Mutating a minibinder against a chagasin domain protein

The target is Proteinase inhibitor I42 chagasin domain-containing protein.

Target sequence: MRAWFVALALICAGPMAMAQTTPLAAPSPEGAIRVAASQDGEMVHAPVGSAIALELQATASTGTSWSVAQKPDNLGEPTQLSGPTSQNAGGRPLLGAPRWQVFVFDVSAAGGGPLVLEKKGRDGAVVETFTINVMAH

Starting binder sequence: MKEAKELLELVENGRFEEAAKKAEEIVKKYPEEKYIAVYAILKHEVEGVIESEEMLNAMKKYFGEDPFNQDKFYETLEKLAEEQ

Structure prediction before any mutation:
Amino acid sequence: MRAWFVALALICAGPMAMAQTTPLAAPSPEGAIRVAASQDGEMVHAPVGSAIALELQATASTGTSWSVAQKPDNLGEPTQLSGPTSQNAGGRPLLGAPRWQVFVFDVSAAGGGPLVLEKKGRDGAVVETFTINVMAH
Amino acid sequence: MKEAKELLELVENGRFEEAAKKAEEIVKKYPEEKYIAVYAILKHEVEGVIESEEMLNAMKKYFGEDPFNQDKFYETLEKLAEEQ
Repeated sequence: MRAWFVALALICAGPMAMAQTTPLAAPSPEGAIRVAASQDGEMVHAPVGSAIALELQATASTGTSWSVAQKPDNLGEPTQLSGPTSQNAGGRPLLGAPRWQVFVFDVSAAGGGPLVLEKKGRDGAVVETFTINVMAH
Repeated sequence: MKEAKELLELVENGRFEEAAKKAEEIVKKYPEEKYIAVYAILKHEVEGVIESEEMLNAMKKYFGEDPFNQDKFYETLEKLAEEQ
């Protein structure tokens, strides 16, 4: 009865070393107000003259990417930054994993409103939305 | 080969869009299956498509039955970087 137990323990030890991955931080500019995907629906306060970095993820190999659907007038047009979200045990980027898609907005004036982004597939269908309400002062 | 070494550096730095473009340039100059396979997987990583049976077949030849095998991709690219 215990023979399968011993074989099971040996099997469990081997595969775990091959699954090691290390998360990598979003490539947002230093000093930017970082907004995580978990902050969907939240209000974000920002000083005039600051930058807001939306730290979103998409997997281009499945044909998805984020784009801006609605932007308050007091934010500039975004720049985009990309980078890997993880690396394998050898320190190389993991293929097929999500990649960072960071949107950086300069806050040019007081005011604000909803900032809405949409994740779309190759056919243009919206598969996810992200919204914050920007309040600049 | 110098071009393959530069390609490996781009991939290792996570610059997949630039890597896919460089791999396309290499295939135009050297249309060999080993470079077609490397180009195909990088293009798929960036754009989500495999445009031809030729690309898929090259990937299977060099990366195996799983044409998206990461270890085989990096091994292949390393060997290309070490060639004259």

All structures and binding effects here come from computed models of the complex, and none has been measured.

1. Once Y74V is made, the binder is predicted to grip the target far more loosely than the starting design, our first parent sequence. Y74, in binder helix 5, lies against target R92 and hydrogen bonds to the backbone of target P93. Valine has neither the reach nor the hydroxyl for that job, which may be why the mutant has no reliably modelled binding position. Y74 stays.

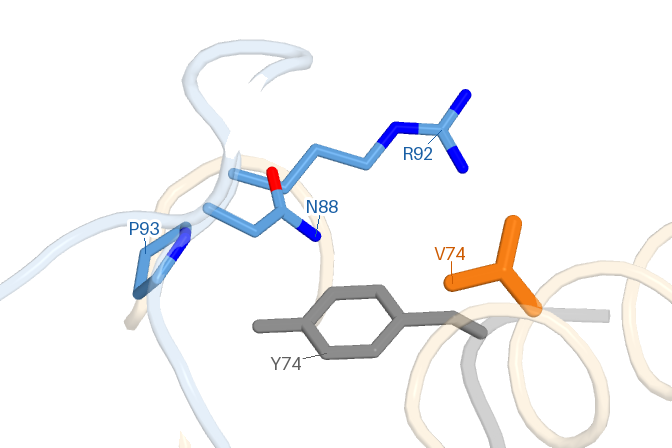
Y74V near target N88, R92 and P93, with the old side chain in gray, the new one in orange and target residues in blue. Dashes in these pictures mark polar contacts in a single prediction; a bond that most other predictions lack is treated as absent in the text.

2. One would expect the V49L variant to bind about as tightly as the parent sequence. V49, in a binder loop, only grazes target R122, while the longer leucine rests against it. Elsewhere, binder F68 gains contact with target L95 and G96, and binder E78 loses its packing against target R92. These shifts may offset each other, and the mutation is dropped.

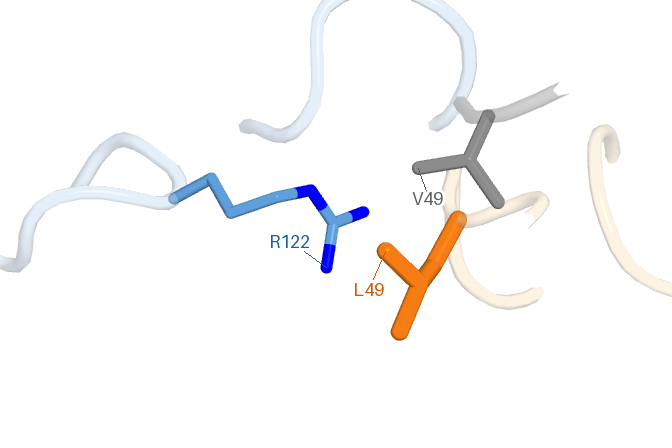
V49L beside target R122.

3. E17Q and F73L together are expected to lower affinity sharply. In the parent sequence, E17 in helix 2 forms a salt bridge with target R99, and F73 in helix 5 presses against target L95. The mutant cannot be placed on the target with confidence. The lost charge, the lost aromatic ring or both could be responsible, and neither mutation is kept.

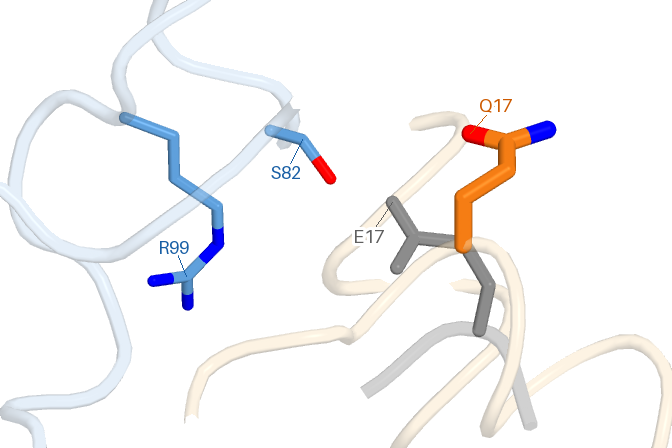
E17Q with target S82 and R99.

4. The complex with a binder bearing E47M and Y74E is likely much looser than with the parent sequence. Binder E47, in helix 3, only brushes target A60 and R122, whereas Y74 engages target R92 and P93. No dependable binding arrangement emerges. Round 1 makes the loss of tyrosine a reasonable suspect, even though glutamate could in principle pair with arginine, but E47M may contribute too. Both are discarded.

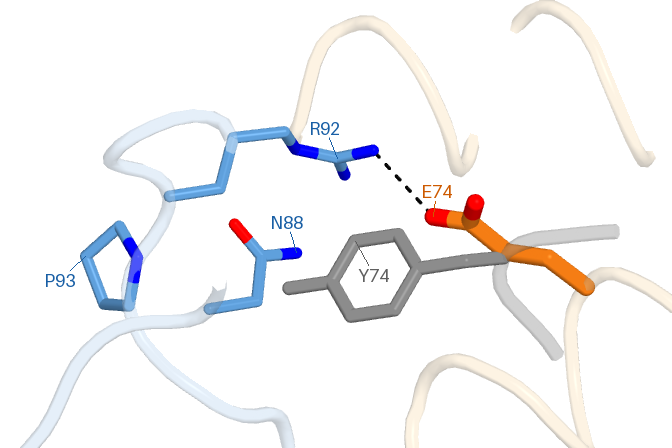
Y74E with target N88, R92 and P93.

5. Were the binder to take on Q70N, the predicted result would be an improvement in binding. Either amide at this helix 5 position sits against target L94 and L95 and hydrogen bonds to the L95 backbone. With asparagine, binder F68 also meets target L95 and G96. The shorter side chain may let the target loop settle closer, although the same F68 contacts brought no net benefit in round 2. Q70N joins the parent sequence.

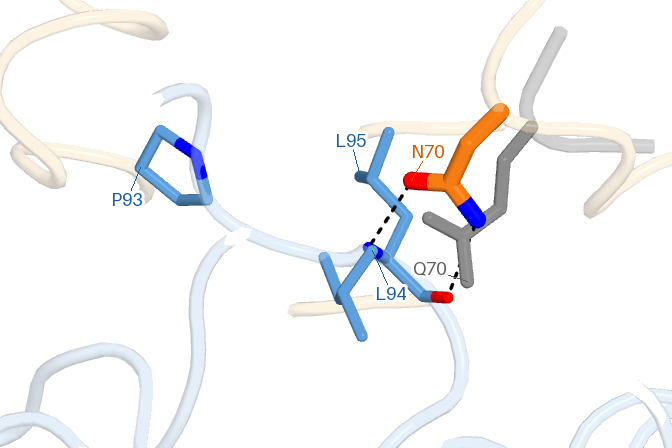
Q70N with target P93, L94 and L95, the old binder overlaid on the new pose.

6. With E45D in place, the binder is modelled to hold the target more tightly than the parent sequence does. E45, in binder helix 3, touches target L95 and R99 and hydrogen bonds to the backbone of target G96. Aspartate gives up the R99 packing but keeps the rest, while binder F16 reaches target L94 and binder I41 reaches target L95. Again, keeping the functional group on a shorter side chain seems to allow a closer fit. E45D is carried forward.

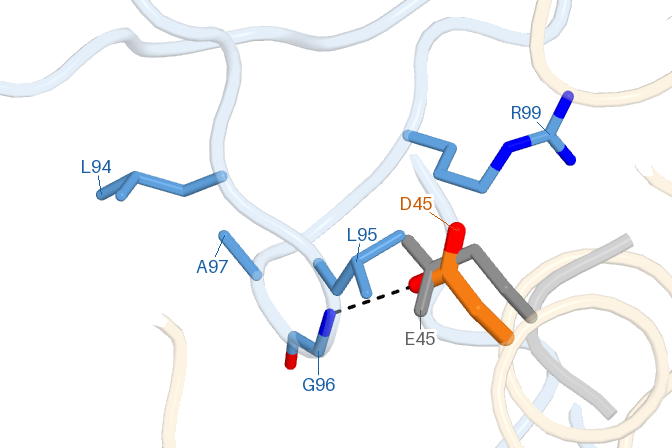
E45D with target L94, L95, G96, A97 and R99.

7. One would expect the G14L variant to bind far more weakly than the parent sequence. G14, in a binder loop, hardly reaches target P84 and P93. Leucine makes real contact with both, but binder F16 loses target L94. The contacts alone do not explain so large a drop; perhaps the loop is strained by losing its flexible glycine in this setting. The parent sequence is unchanged.

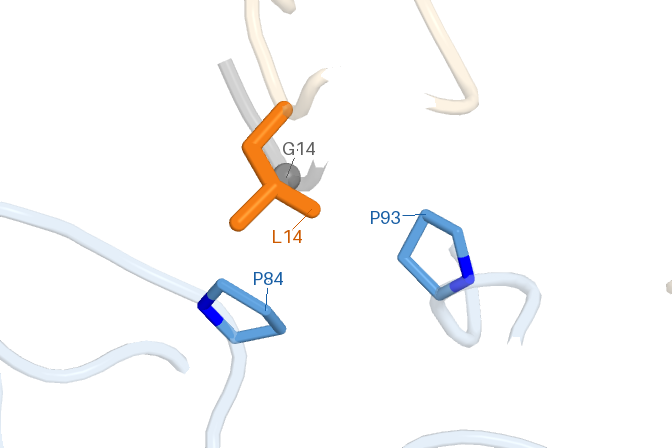
G14L near target P84 and P93.

8. I41A is expected to leave affinity roughly intact. I41, in binder helix 3, leans on target L95, which alanine only just reaches. That contact appears dispensable, possibly because binder F16, D45, N70 and F73 already surround the same leucine. With no clear gain, I41 stays.

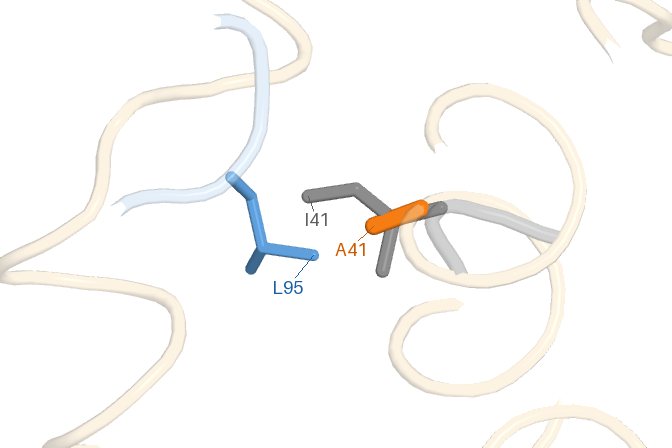
I41A beside target L95.

9. The complex with the Y74F binder is predicted to be much looser than with the parent sequence. Phenylalanine still lies against target R92, but the hydrogen bond to the target P93 backbone disappears, as does the contact between binder I41 and target L95. Since only a hydroxyl has been removed, this suggests that the hydrogen bond matters and the ring alone is insufficient. Tyrosine is retained.

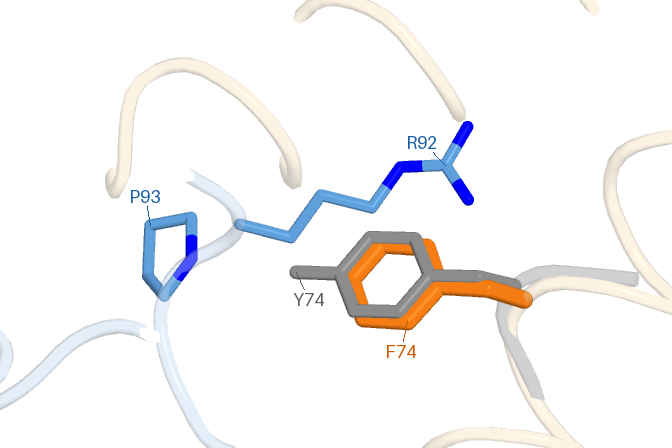
Y74F with target R92 and P93.

10. Were the binder to take on E65D, the models point to essentially no change in binding. Neither acid at this binder loop position keeps a consistent contact with the target, so shortening the side chain presumably has little to influence. E65 stays.

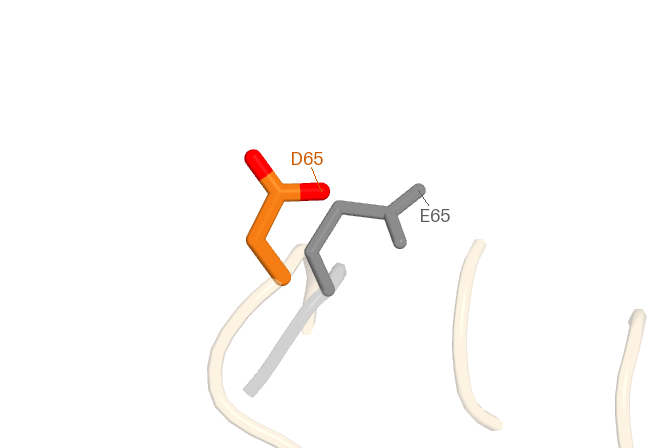
E65D, with no target residue close enough to be drawn.

11. Once F16L and F73M are made, the predicted grip is far looser than that of the parent sequence. Binder F16, in helix 2, covers target P93, L94 and L95, and binder F73 also meets L95. The mutant has no convincing docked position. Both replacements are hydrophobic, so aromatic size or shape probably matters at one or both sites. F73 also changed in round 3, but likewise in company, so its own role is unresolved. Both phenylalanines remain.

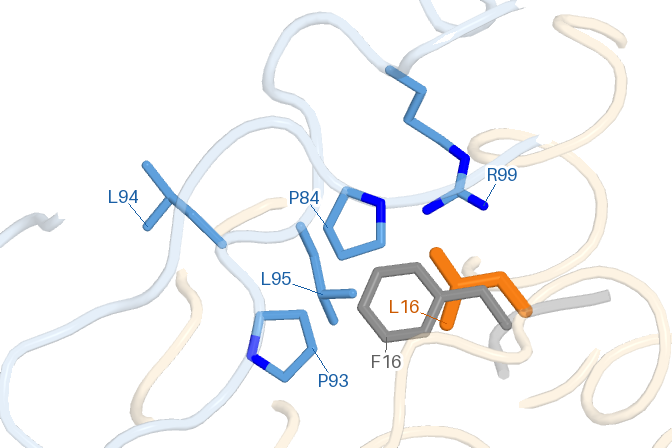
F16L with target P84, P93, L94, L95 and R99.

12. One would expect the variant with F16N and N70Q to bind more weakly than the parent sequence. Binder N16 touches target R99 in place of P93, L94 and L95, while Q70 keeps the contacts of N70. Elsewhere, binder E12 meets target R92, and the backbones of binder G14 and G48 hydrogen bond to target R99 and A60, respectively. Binder I41 and H44 let go of target L95 and S61. The new contacts apparently cannot make up for the lost hydrophobic cover, the reversal of round 5, or both. The pair is dropped.

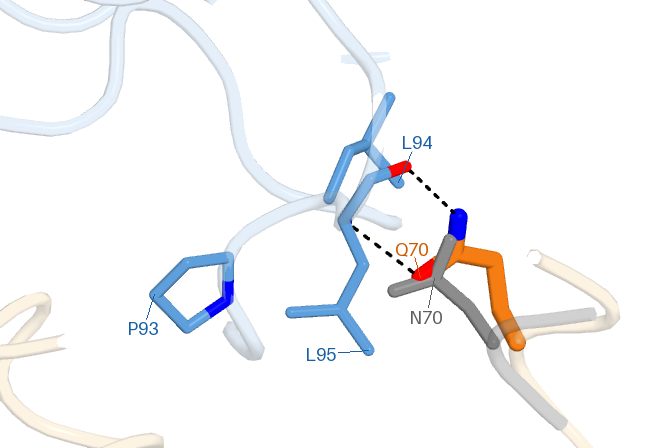
N70Q with target P93, L94 and L95.

13. G14L and A20L together are expected to raise affinity. Binder L14 now rests against target L24 and P93, where glycine only skimmed P84 and P93. Binder F16 trades target L94 for P84, binder L42 gains target L95, and binder E17 loses its hydrogen bond to target S82 and its salt bridge with R99. Position 20, in binder helix 2, has no lasting target contact as either residue, yet A20L is all that separates this variant from that of round 7. It may alter the binder's internal packing so that L14 fits, though its effect without G14L is unknown. Both mutations enter the parent sequence.

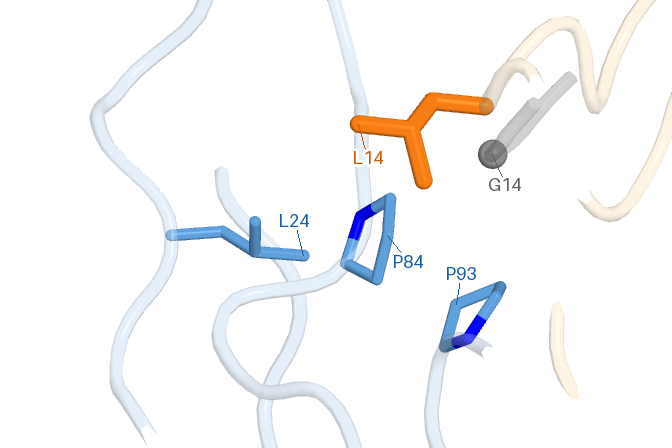
G14L with target L24, P84 and P93.

14. The complex with the N70D binder is computed to be far looser than with the parent sequence. Binder N70 lies against target L94 and L95 and hydrogen bonds to the L95 backbone, whereas the mutant cannot be reliably positioned. Aspartate is nearly the same size, but its side chain cannot donate a hydrogen bond and would put a charge beside the leucines. Either could explain the loss, and N70 stays.

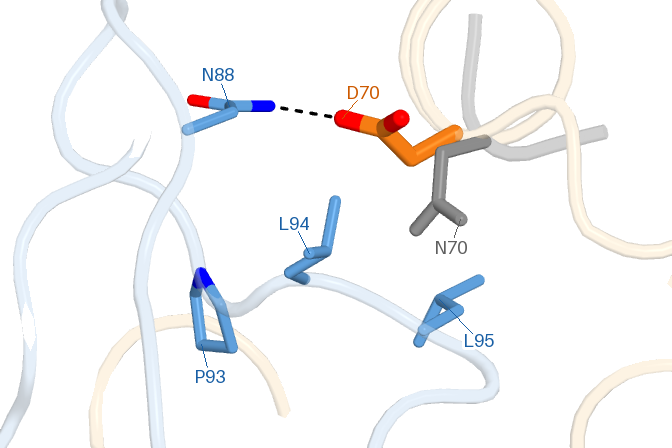
N70D with target N88, P93, L94 and L95.

15. Were the binder to take on H44Y, predicted binding would stay about the same. H44, in binder helix 3, touches S61 in a target helix. Tyrosine preserves that contact and adds a hydrogen bond to the S61 backbone, which may do little more than replace a bond to water. H44 is kept.

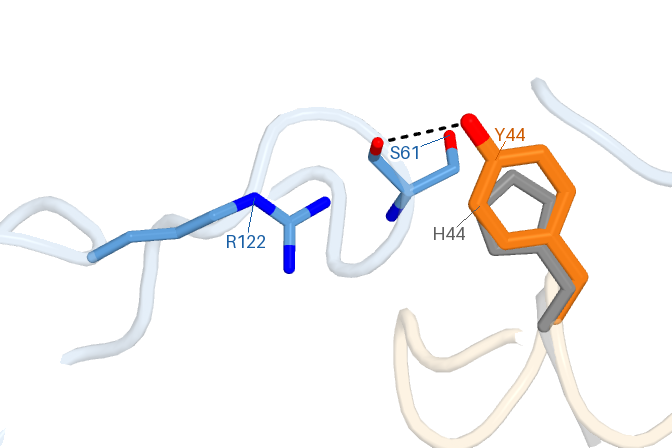
H44Y near target S61 and R122.

16. Once N70E is made, the binder is predicted to grip the target far more loosely than the parent sequence does. No trustworthy complex emerges to replace the fit of N70 against target L94 and L95. Glutamine, of similar length, maintains the backbone hydrogen bond, while both acids fare badly. This points to the charge or the missing amide donor more than to length. The mutation is discarded.

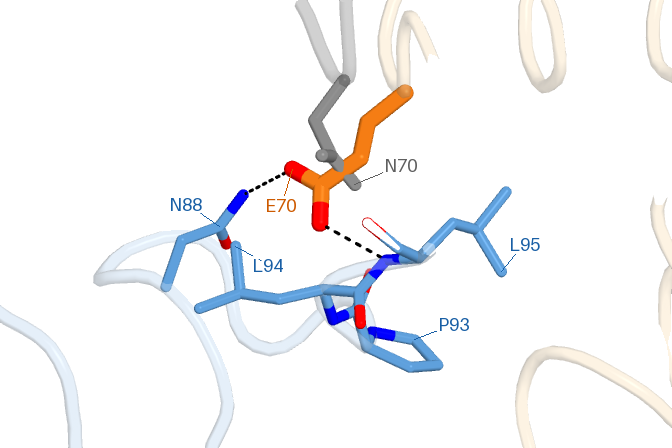
N70E with target N88, P93, L94 and L95.

The best design is the one from round 13, carrying G14L, A20L, E45D and Q70N. It is predicted to bind far better than the starting design, and its interface is modelled with confidence.

Final binder sequence: MKEAKELLELVENLRFEEALKKAEEIVKKYPEEKYIAVYAILKHDVEGVIESEEMLNAMKKYFGEDPFNNDKFYETLEKLAEEQ

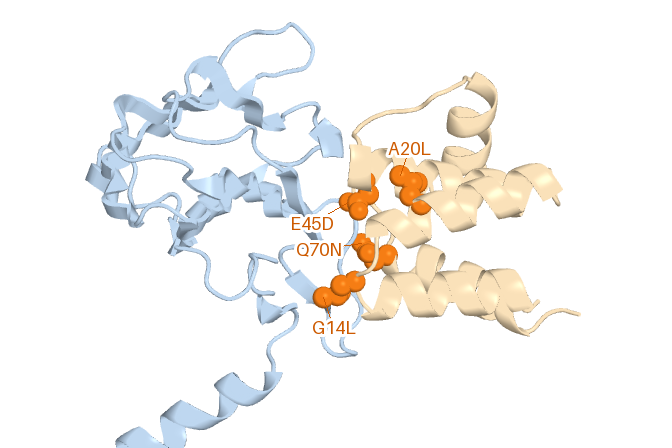
The whole final complex, with the target in pale blue, the binder in pale orange and side chains that differ from the start as orange spheres.

The predictions favor a binder that encloses target L95 and hydrogen bonds to the backbone of the surrounding loop. In the final model, binder F16, I41, L42, F68 and F73 supply the hydrophobic surround, while Y74, N70 and D45 bond to the backbones of target P93, L95 and G96. The preferred side chains are tyrosine at 74, a short neutral amide at 70 and a short acid at 45. Binder E12 and E78 form salt bridges with target R92, and D45 forms one with target R99. Leucine at binder position 14 is favored with leucine at 20, but not with alanine there.

On the binder, the models argue against acids at 70, losing the hydroxyl at 74, and the tested pairs of mutations that remove F16 or F73. The substitutions tried at 41, 44, 49 and 65 make little predicted difference, even where they add a contact.